The target was Transcription regulator AsnC/Lrp ligand binding domain-containing protein from Nitrososphaerota, possibly a single domain of it.

Target sequence: MEKSSVTYAPPEAAFIMINCEMGYELSVEEELRNITGITEIERTIGNYDIVAKVEVQSVKTLRDIITFKIRRIKEVRSTTTLMCIDSTLPMIAQ

Starting antibody Fv, with heavy (HC) and light (LC) chains each numbered sequentially: VH: EVQLVESGGGLVKPGGSLKLSCAASGFTFSSFAMSWVRQTPEKRLELVAHILRSSGKAYYPDTVKGRFTISRDNAKNTLYLQMSSLKSEDTAMYYCTRVLRNNLALDYWGQGTTLTVSS VL: DIVMTQSHKFMSTSVGDRVSITCKASQDVLEFAAWYQQRPGQSPKLLIYSSSNRATGVPDRFTGSGSGTDFTFTISSVQAEDLAVYYCQQHYDTLFTFGGGTKLEIK

The predicted pose of the binder on its target:
Amino acid sequence: MEKSSVTYAPPEAAFIMINCEMGYELSVEEELRNITGITEIERTIGNYDIVAKVEVQSVKTLRDIITFKIRRIKEVRSTTTLMCIDSTLPMIAQ
Amino acid sequence: EVQLVESGGGLVKPGGSLKLSCAASGFTFSSFAMSWVRQTPEKRLELVAHILRSSGKAYYPDTVKGRFTISRDNAKNTLYLQMSSLKSEDTAMYYCTRVLRNNLALDYWGQGTTLTVSS
Amino acid sequence: DIVMTQSHKFMSTSVGDRVSITCKASQDVLEFAAWYQQRPGQSPKLLIYSSSNRATGVPDRFTGSGSGTDFTFTISSVQAEDLAVYYCQQHYDTLFTFGGGTKLEIK
């Protein structure tokens, strides 16, 4: 779906909670940093090994990145998506 | 100020070898993926090699796979391109490029170094 | 390989005009297209990435749009220093590829 180049639509954002094969957390992080659209990556302690933030223009792009980029990393065991809602006030400038 | 300075270009006969270097400064080199991109005499831009921020994993288009090796030394802030079995089609200006973090666009380019492959 | 096609090799314009350069991908690259400017004798410079994001320090007369396969780069009011070749790039795939370039000439 085309969007106007001057719309105030906020970017779509989600946190992707990632579990890795044991011992592969650093290599998965490096792979994630090679994926366009992931803007923040943190290794974590608890139920998840890595948390990544994806900021893209559409839900379609978000789903495609998760399915065809993140989940295709060999040592990724699972992902859980938390969609951001009510992002910051509408952006006026880039 | 981010700077990327290529060196090592020159004239080489077909079948020969040459190693390019790129000295990086003004940023934390180990935090960025890097690429070599060449510009042919016809002014086309082509990816030659891409390397992740840790040394090791590299990606090559089929045109150079098996002949070129990208490497990096993060302690020396230096990117390398070892080229062998050179062909006339490899004649180009070779640019060292920094890959935008969490992206594959190229936010900084060096001045380039010229490789000419001719008899 | 994903082929990026810029159908116009040359475009001529005047200072103050609005100009748009197009680029078509051979397959869906989502929003992941970038635009580069190469002035005579200089290295390419990133202007736009992810279809519409301006790189740091790029004037706001430079804009980009599009998704999927069709991408447009626009200069809203051309200035004399905009004489350059403009390249698109898909950056969806790790083996990223460039368009053939569009040379903008200023009358």

All structures and effects on binding were computational predictions, not measurements.

In trial 1, LC Glu31Ile weakened predicted binding. The CDR-L1 glutamate had packed against target Gln57 and Thr61, hydrogen bonding to the backbone of the former and to the latter. Isoleucine cannot form such side-chain bonds, which may explain the loss, although the variant could not be placed reliably on the target.

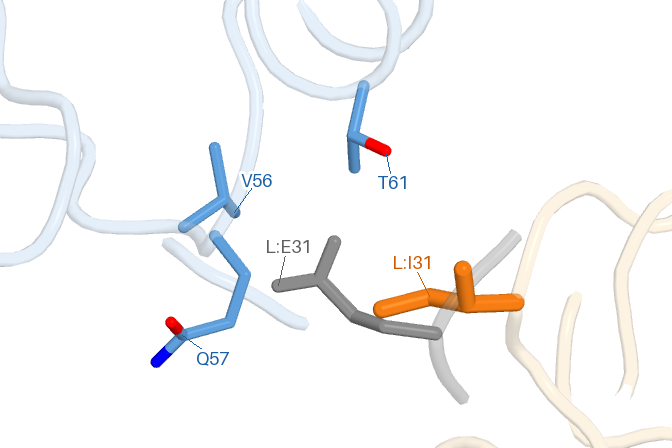
LC Glu31Ile near target Val56, Gln57 and Thr61, with the old side chain gray, the new one orange and target residues blue. In every panel, a dashed line is a polar contact in that particular model; the description keeps to bonds found in a majority of the models.

Trial 2 combined HC Asn102Val with LC Ser50His and scored below the starting design. HC Asn102, in CDR-H3, had made a backbone-to-backbone hydrogen bond with target Gly37 and rested against Ile38, while the backbone of LC Ser50, in CDR-L2, had bonded to target Gln57. The modelled complex was too uncertain to show which substitution was responsible.

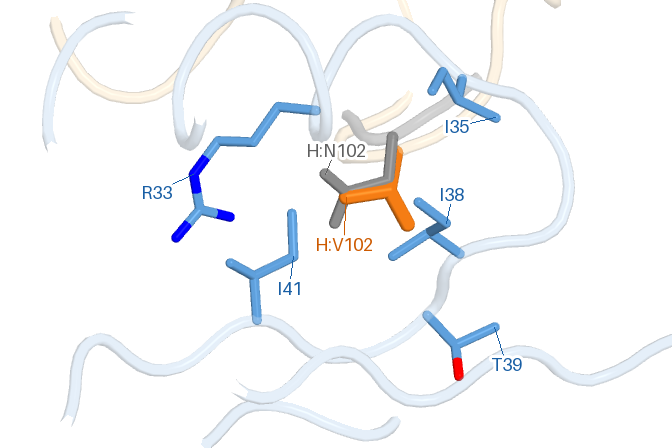
HC Asn102Val with target Arg33, Ile35, Ile38, Thr39 and Ile41.

LC Glu31Ala, in trial 3, was predicted to be damaging, and no dependable binding arrangement emerged. Since both a small and a bulky nonpolar residue fared worse than glutamate, its polar bonds to target Gln57 and Thr61 probably mattered more than size alone. The starting design remained the best so far.

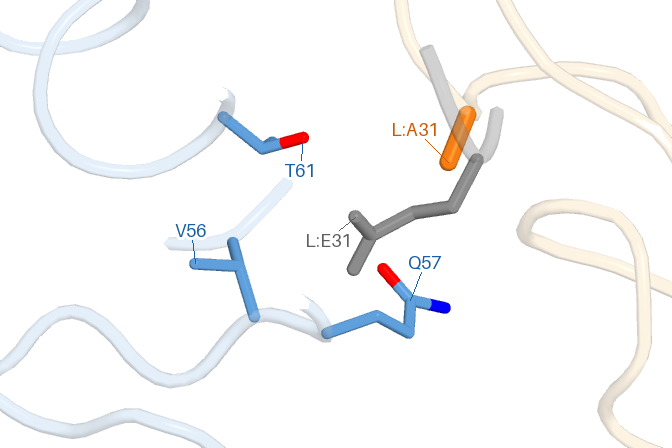
LC Glu31Ala with target Val56, Gln57 and Thr61.

With HC Asn103Tyr in trial 4, predicted binding was stronger, and the substitution was carried forward. The CDR-H3 asparagine had hydrogen bonded to target Thr36. Tyrosine instead lay against target Gly37 and Thr39 and bonded to the Glu55 backbone, plausibly because its ring could cover the exposed glycine while its hydroxyl reached further. The antibody also shifted: HC Tyr59 engaged target Asn34, HC Leu104 met Thr36, and HC Arg101 no longer sat near the similarly charged Arg33. Contacts from HC Ser54 to target Glu30 and from LC Leu30 to Thr61 were lost, so the net gain may not have been purely local.

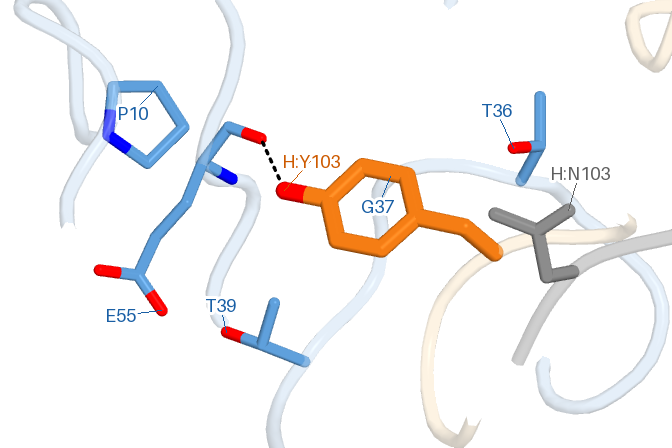
HC Asn103Tyr with target Thr36, Gly37, Thr39 and Glu55.

Trial 5 paired HC Val99Thr with LC Tyr92Trp and outperformed the best design so far in silico; both were kept. Neither residue at HC position 99 touched the target consistently. In CDR-L3, tryptophan preserved tyrosine's packing and backbone hydrogen bond with target Lys69 and extended over Asp64 and Ile65. Broader coverage of this helix was a plausible cause, though the substitutions were not tested separately. The backbones of HC Arg53 and Ser54 also gained bonds to target Glu30, while HC Tyr59 lost its hold on Asn34 and HC Tyr103 its bond to Glu55.

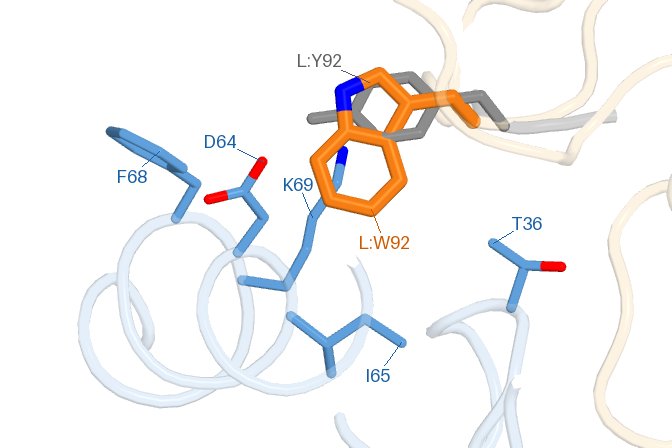
LC Tyr92Trp with target Thr36, Asp64, Ile65, Phe68 and Lys69.

In trial 6, HC Arg53Gly together with HC Tyr103Val underperformed in silico. Glycine in CDR-H2 kept the backbone bond to target Glu30 and removed a positive charge near Arg33, but gave up packing on both residues. Valine only grazed target Thr36 and no longer covered Gly37, and the bond from LC Ser50 to target Gln57 disappeared. The lost contact surface apparently outweighed any relief of repulsion.

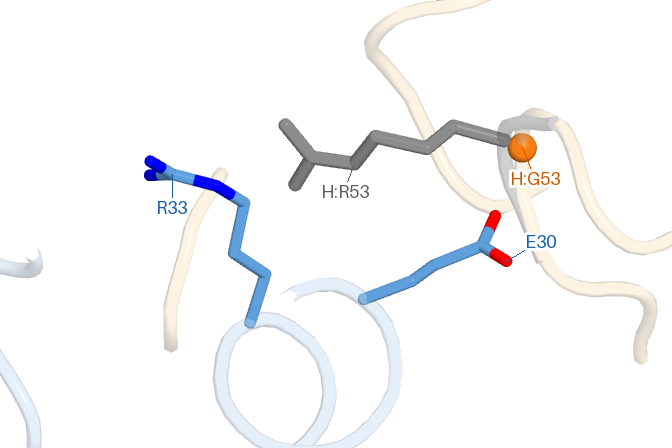
HC Arg53Gly with target Glu30 and Arg33.

HC Leu104Thr and LC Ser50Lys, in trial 7, made predicted binding much weaker. HC position 104 had only marginal contact with target Asn34 and Thr36 before and after. Lysine lost serine's backbone bond to target Gln57 and formed no salt bridge with nearby Glu55, while LC His91 lost a hydrogen bond to target Thr36. As in trial 2, a larger residue at LC position 50 accompanied a decline, but neither trial isolated it.

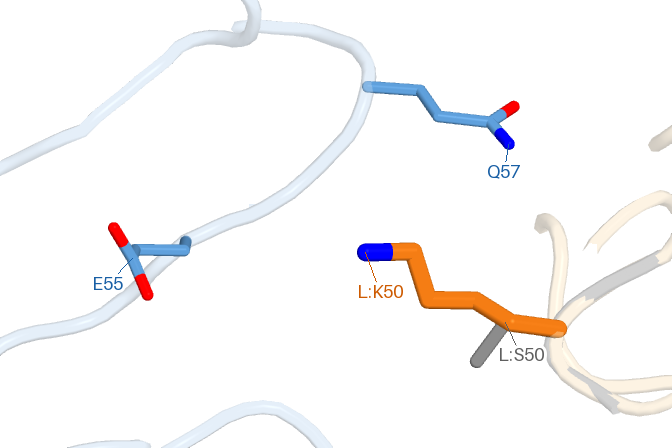
LC Ser50Lys with target Glu55 and Gln57.

Trial 8 introduced LC Leu30Asn and LC Ser52Asn, a pair predicted to be advantageous and carried forward. Leucine had simply packed on target Thr61 and Asp64, whereas LC Asn30 hydrogen bonded to Lys60, Thr61 and Asp64. An amide both donates and accepts hydrogen bonds, which would suit this polar helix face. LC Asn52 turned a faint contact with target Gln57 into a hydrogen bond, and HC Tyr103 regained its bond to the Glu55 backbone. Either substitution, or both, could have supplied the gain.

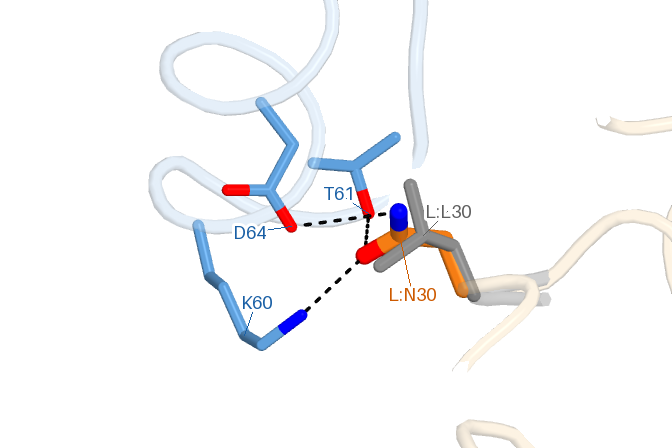
LC Leu30Asn with target Lys60, Thr61 and Asp64.

The combination of LC Asp28Ser and LC Asn30Gln in trial 9 scored below the best design so far. Serine removed an unfavorable approach to target Asp64, but also the salt bridge with Lys60. The longer glutamine still bonded to target Thr61 and Asp64 but missed Lys60. Releasing that lysine from both partners was the likely cost.

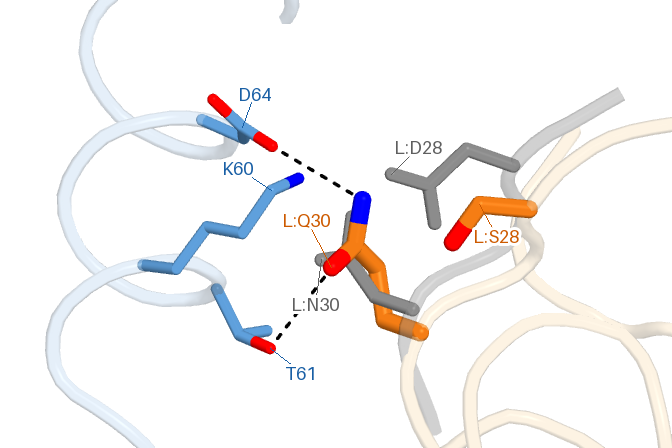
LC Asp28Ser and LC Asn30Gln with target Lys60, Thr61 and Asp64.

HC Leu52Tyr, in trial 10, was predicted to be tolerated without benefit and was not kept. Tyrosine retained leucine's packing on target Glu30 and Asn34 and added packing and a hydrogen bond with Glu31. The HC Leu104 backbone gained a bond to target Thr36, but that of HC Arg53 lost its bond to Glu30, so the changes may have offset each other.

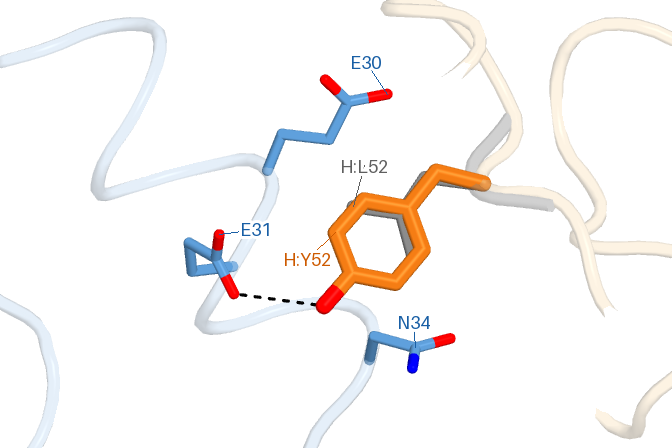
HC Leu52Tyr with target Glu30, Glu31 and Asn34.

In trial 11, LC Leu95Pro strengthened predicted binding and was retained. Neither residue made lasting contact with the target, yet LC Trp92 now packed on target Thr36 and LC Asp93 formed a salt bridge with Lys69. Proline restricts backbone motion and may have held CDR-L3 in a shape that presented these neighbors better.

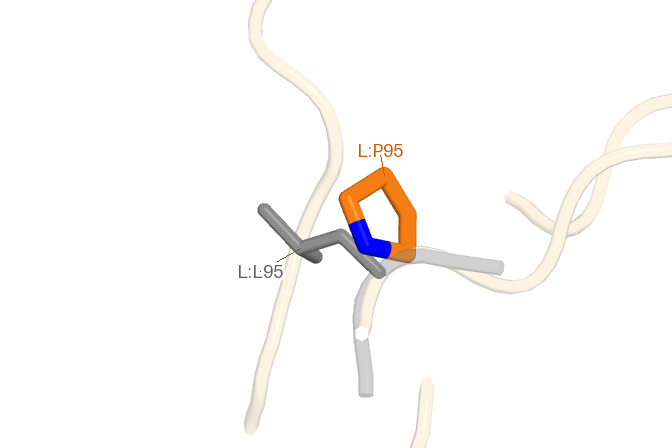
LC Leu95Pro, with no target residue close enough to be drawn.

Trial 12, HC His50Arg with LC Asp93Met, scored about level with the best design so far, and neither was adopted. Arginine preserved histidine's hydrogen bond to target Asn34, to which HC Tyr59 now also bonded. Methionine replaced the salt bridge to target Lys69 with a glancing contact. Either that bridge contributed little or the gain at Asn34 compensated for it.

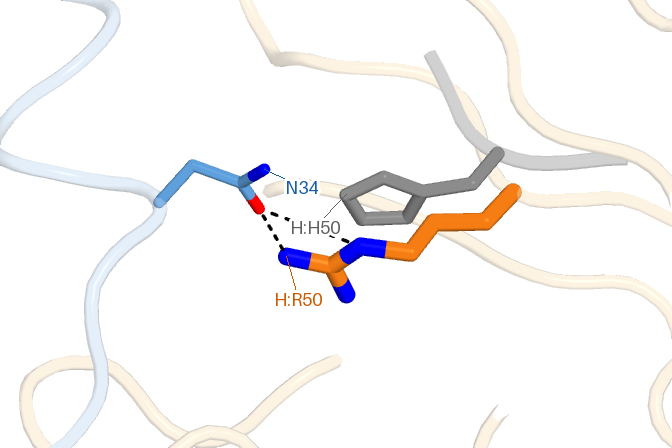
HC His50Arg with target Asn34.

HC Tyr59Phe left predicted binding essentially unchanged in trial 13 and was set aside. Both rings merely brushed target Asn34, suggesting that the hydroxyl of this CDR-H2 residue was dispensable in this design.

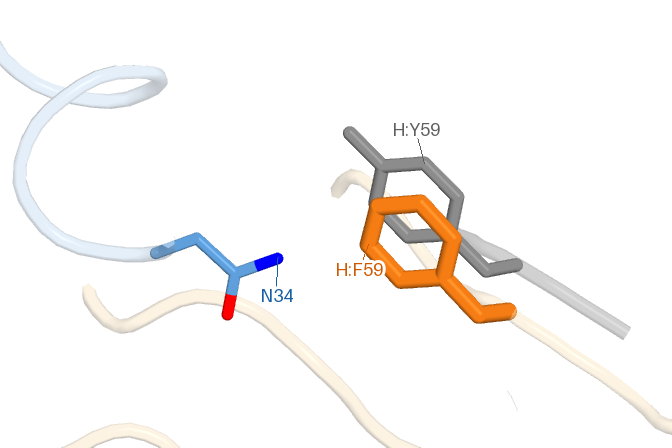
HC Tyr59Phe with target Asn34.

In trial 14, HC Asn102Leu plus LC Asn30Arg was expected to hurt binding severely. Leucine still packed on target Thr39 but lost the backbone bond with Gly37, perhaps through a change in loop shape. Arginine gained a salt bridge with target Asp64, yet gave up asparagine's hydrogen-bond network and brought positive charge close to Lys60. The decline could not be apportioned between the two sites.

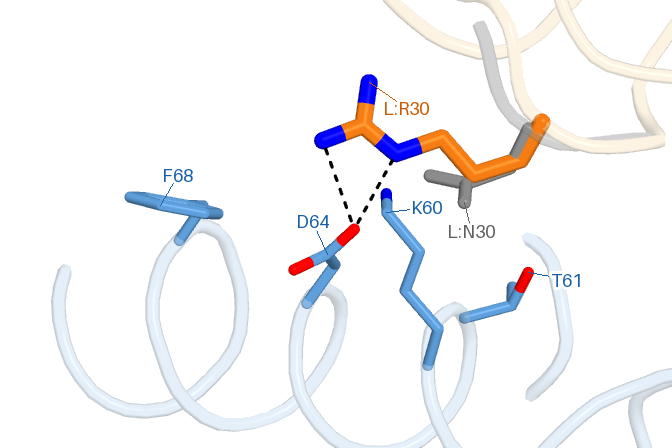
LC Asn30Arg with target Lys60, Thr61, Asp64 and Phe68.

LC Phe32Asn underperformed in silico in trial 15. The CDR-L1 phenylalanine had packed across target Thr36, Thr61 and Ile65, whereas asparagine reached only Thr36. A new hydrogen bond there apparently could not replace the ring's nonpolar coverage.

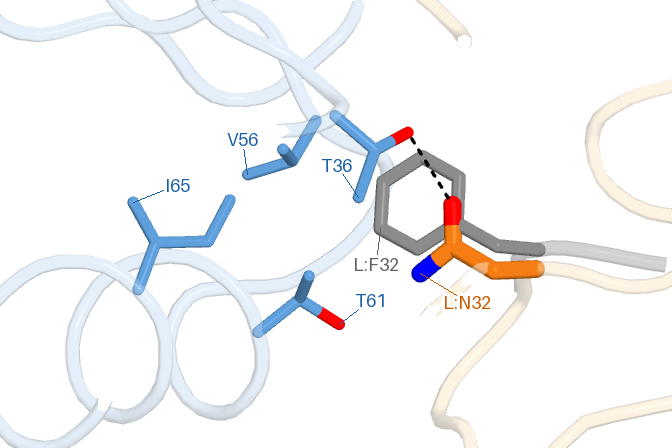
LC Phe32Asn with target Thr36, Val56, Thr61 and Ile65.

The best design overall came from trial 11 and carried HC Val99Thr and Asn103Tyr with LC Leu30Asn, Ser52Asn, Tyr92Trp and Leu95Pro. It scored far above the starting design, with a confidently predicted interface.

Final sequences: VH: EVQLVESGGGLVKPGGSLKLSCAASGFTFSSFAMSWVRQTPEKRLELVAHILRSSGKAYYPDTVKGRFTISRDNAKNTLYLQMSSLKSEDTAMYYCTRTLRNYLALDYWGQGTTLTVSS VL: DIVMTQSHKFMSTSVGDRVSITCKASQDVNEFAAWYQQRPGQSPKLLIYSSNNRATGVPDRFTGSGSGTDFTFTISSVQAEDLAVYYCQQHWDTPFTFGGGTKLEIK

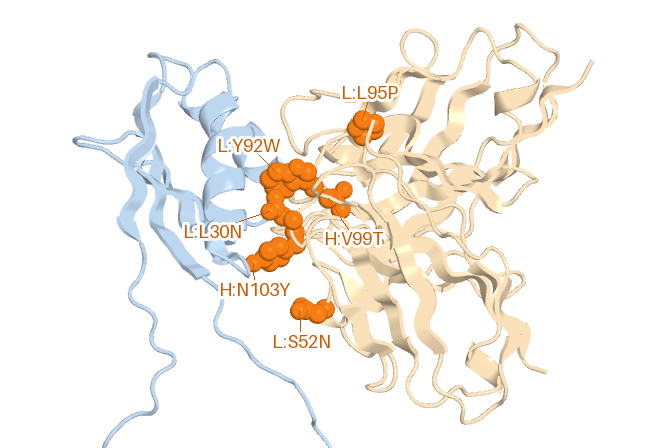
The final complex, with the target pale blue, the binder pale orange and side chains that differ from the start as orange spheres.

The predictions favored aromatic side chains at LC 32 and LC 92 over target Thr36 and Ile65, and tyrosine at HC 103 over Gly37 and Thr39, with proline at LC 95 probably shaping CDR-L3. Around target Gln57, Lys60, Thr61 and Asp64 they favored polar partners: glutamate at LC 31 and, on evidence from paired substitutions, aspartate at LC 28 and asparagine at LC 30 and LC 52. CDR-H2 held target Glu30, Glu31 and Asn34, and tolerated some variation at HC 50, 52 and 59. The predictions argued against nonpolar residues at LC 31 and a small polar one at LC 32. Less certainly, they disfavored aliphatic replacements for HC Asn102, shrinking HC Arg53 and Tyr103 together, enlarging LC Ser50, and placing positive charge beside target Lys60.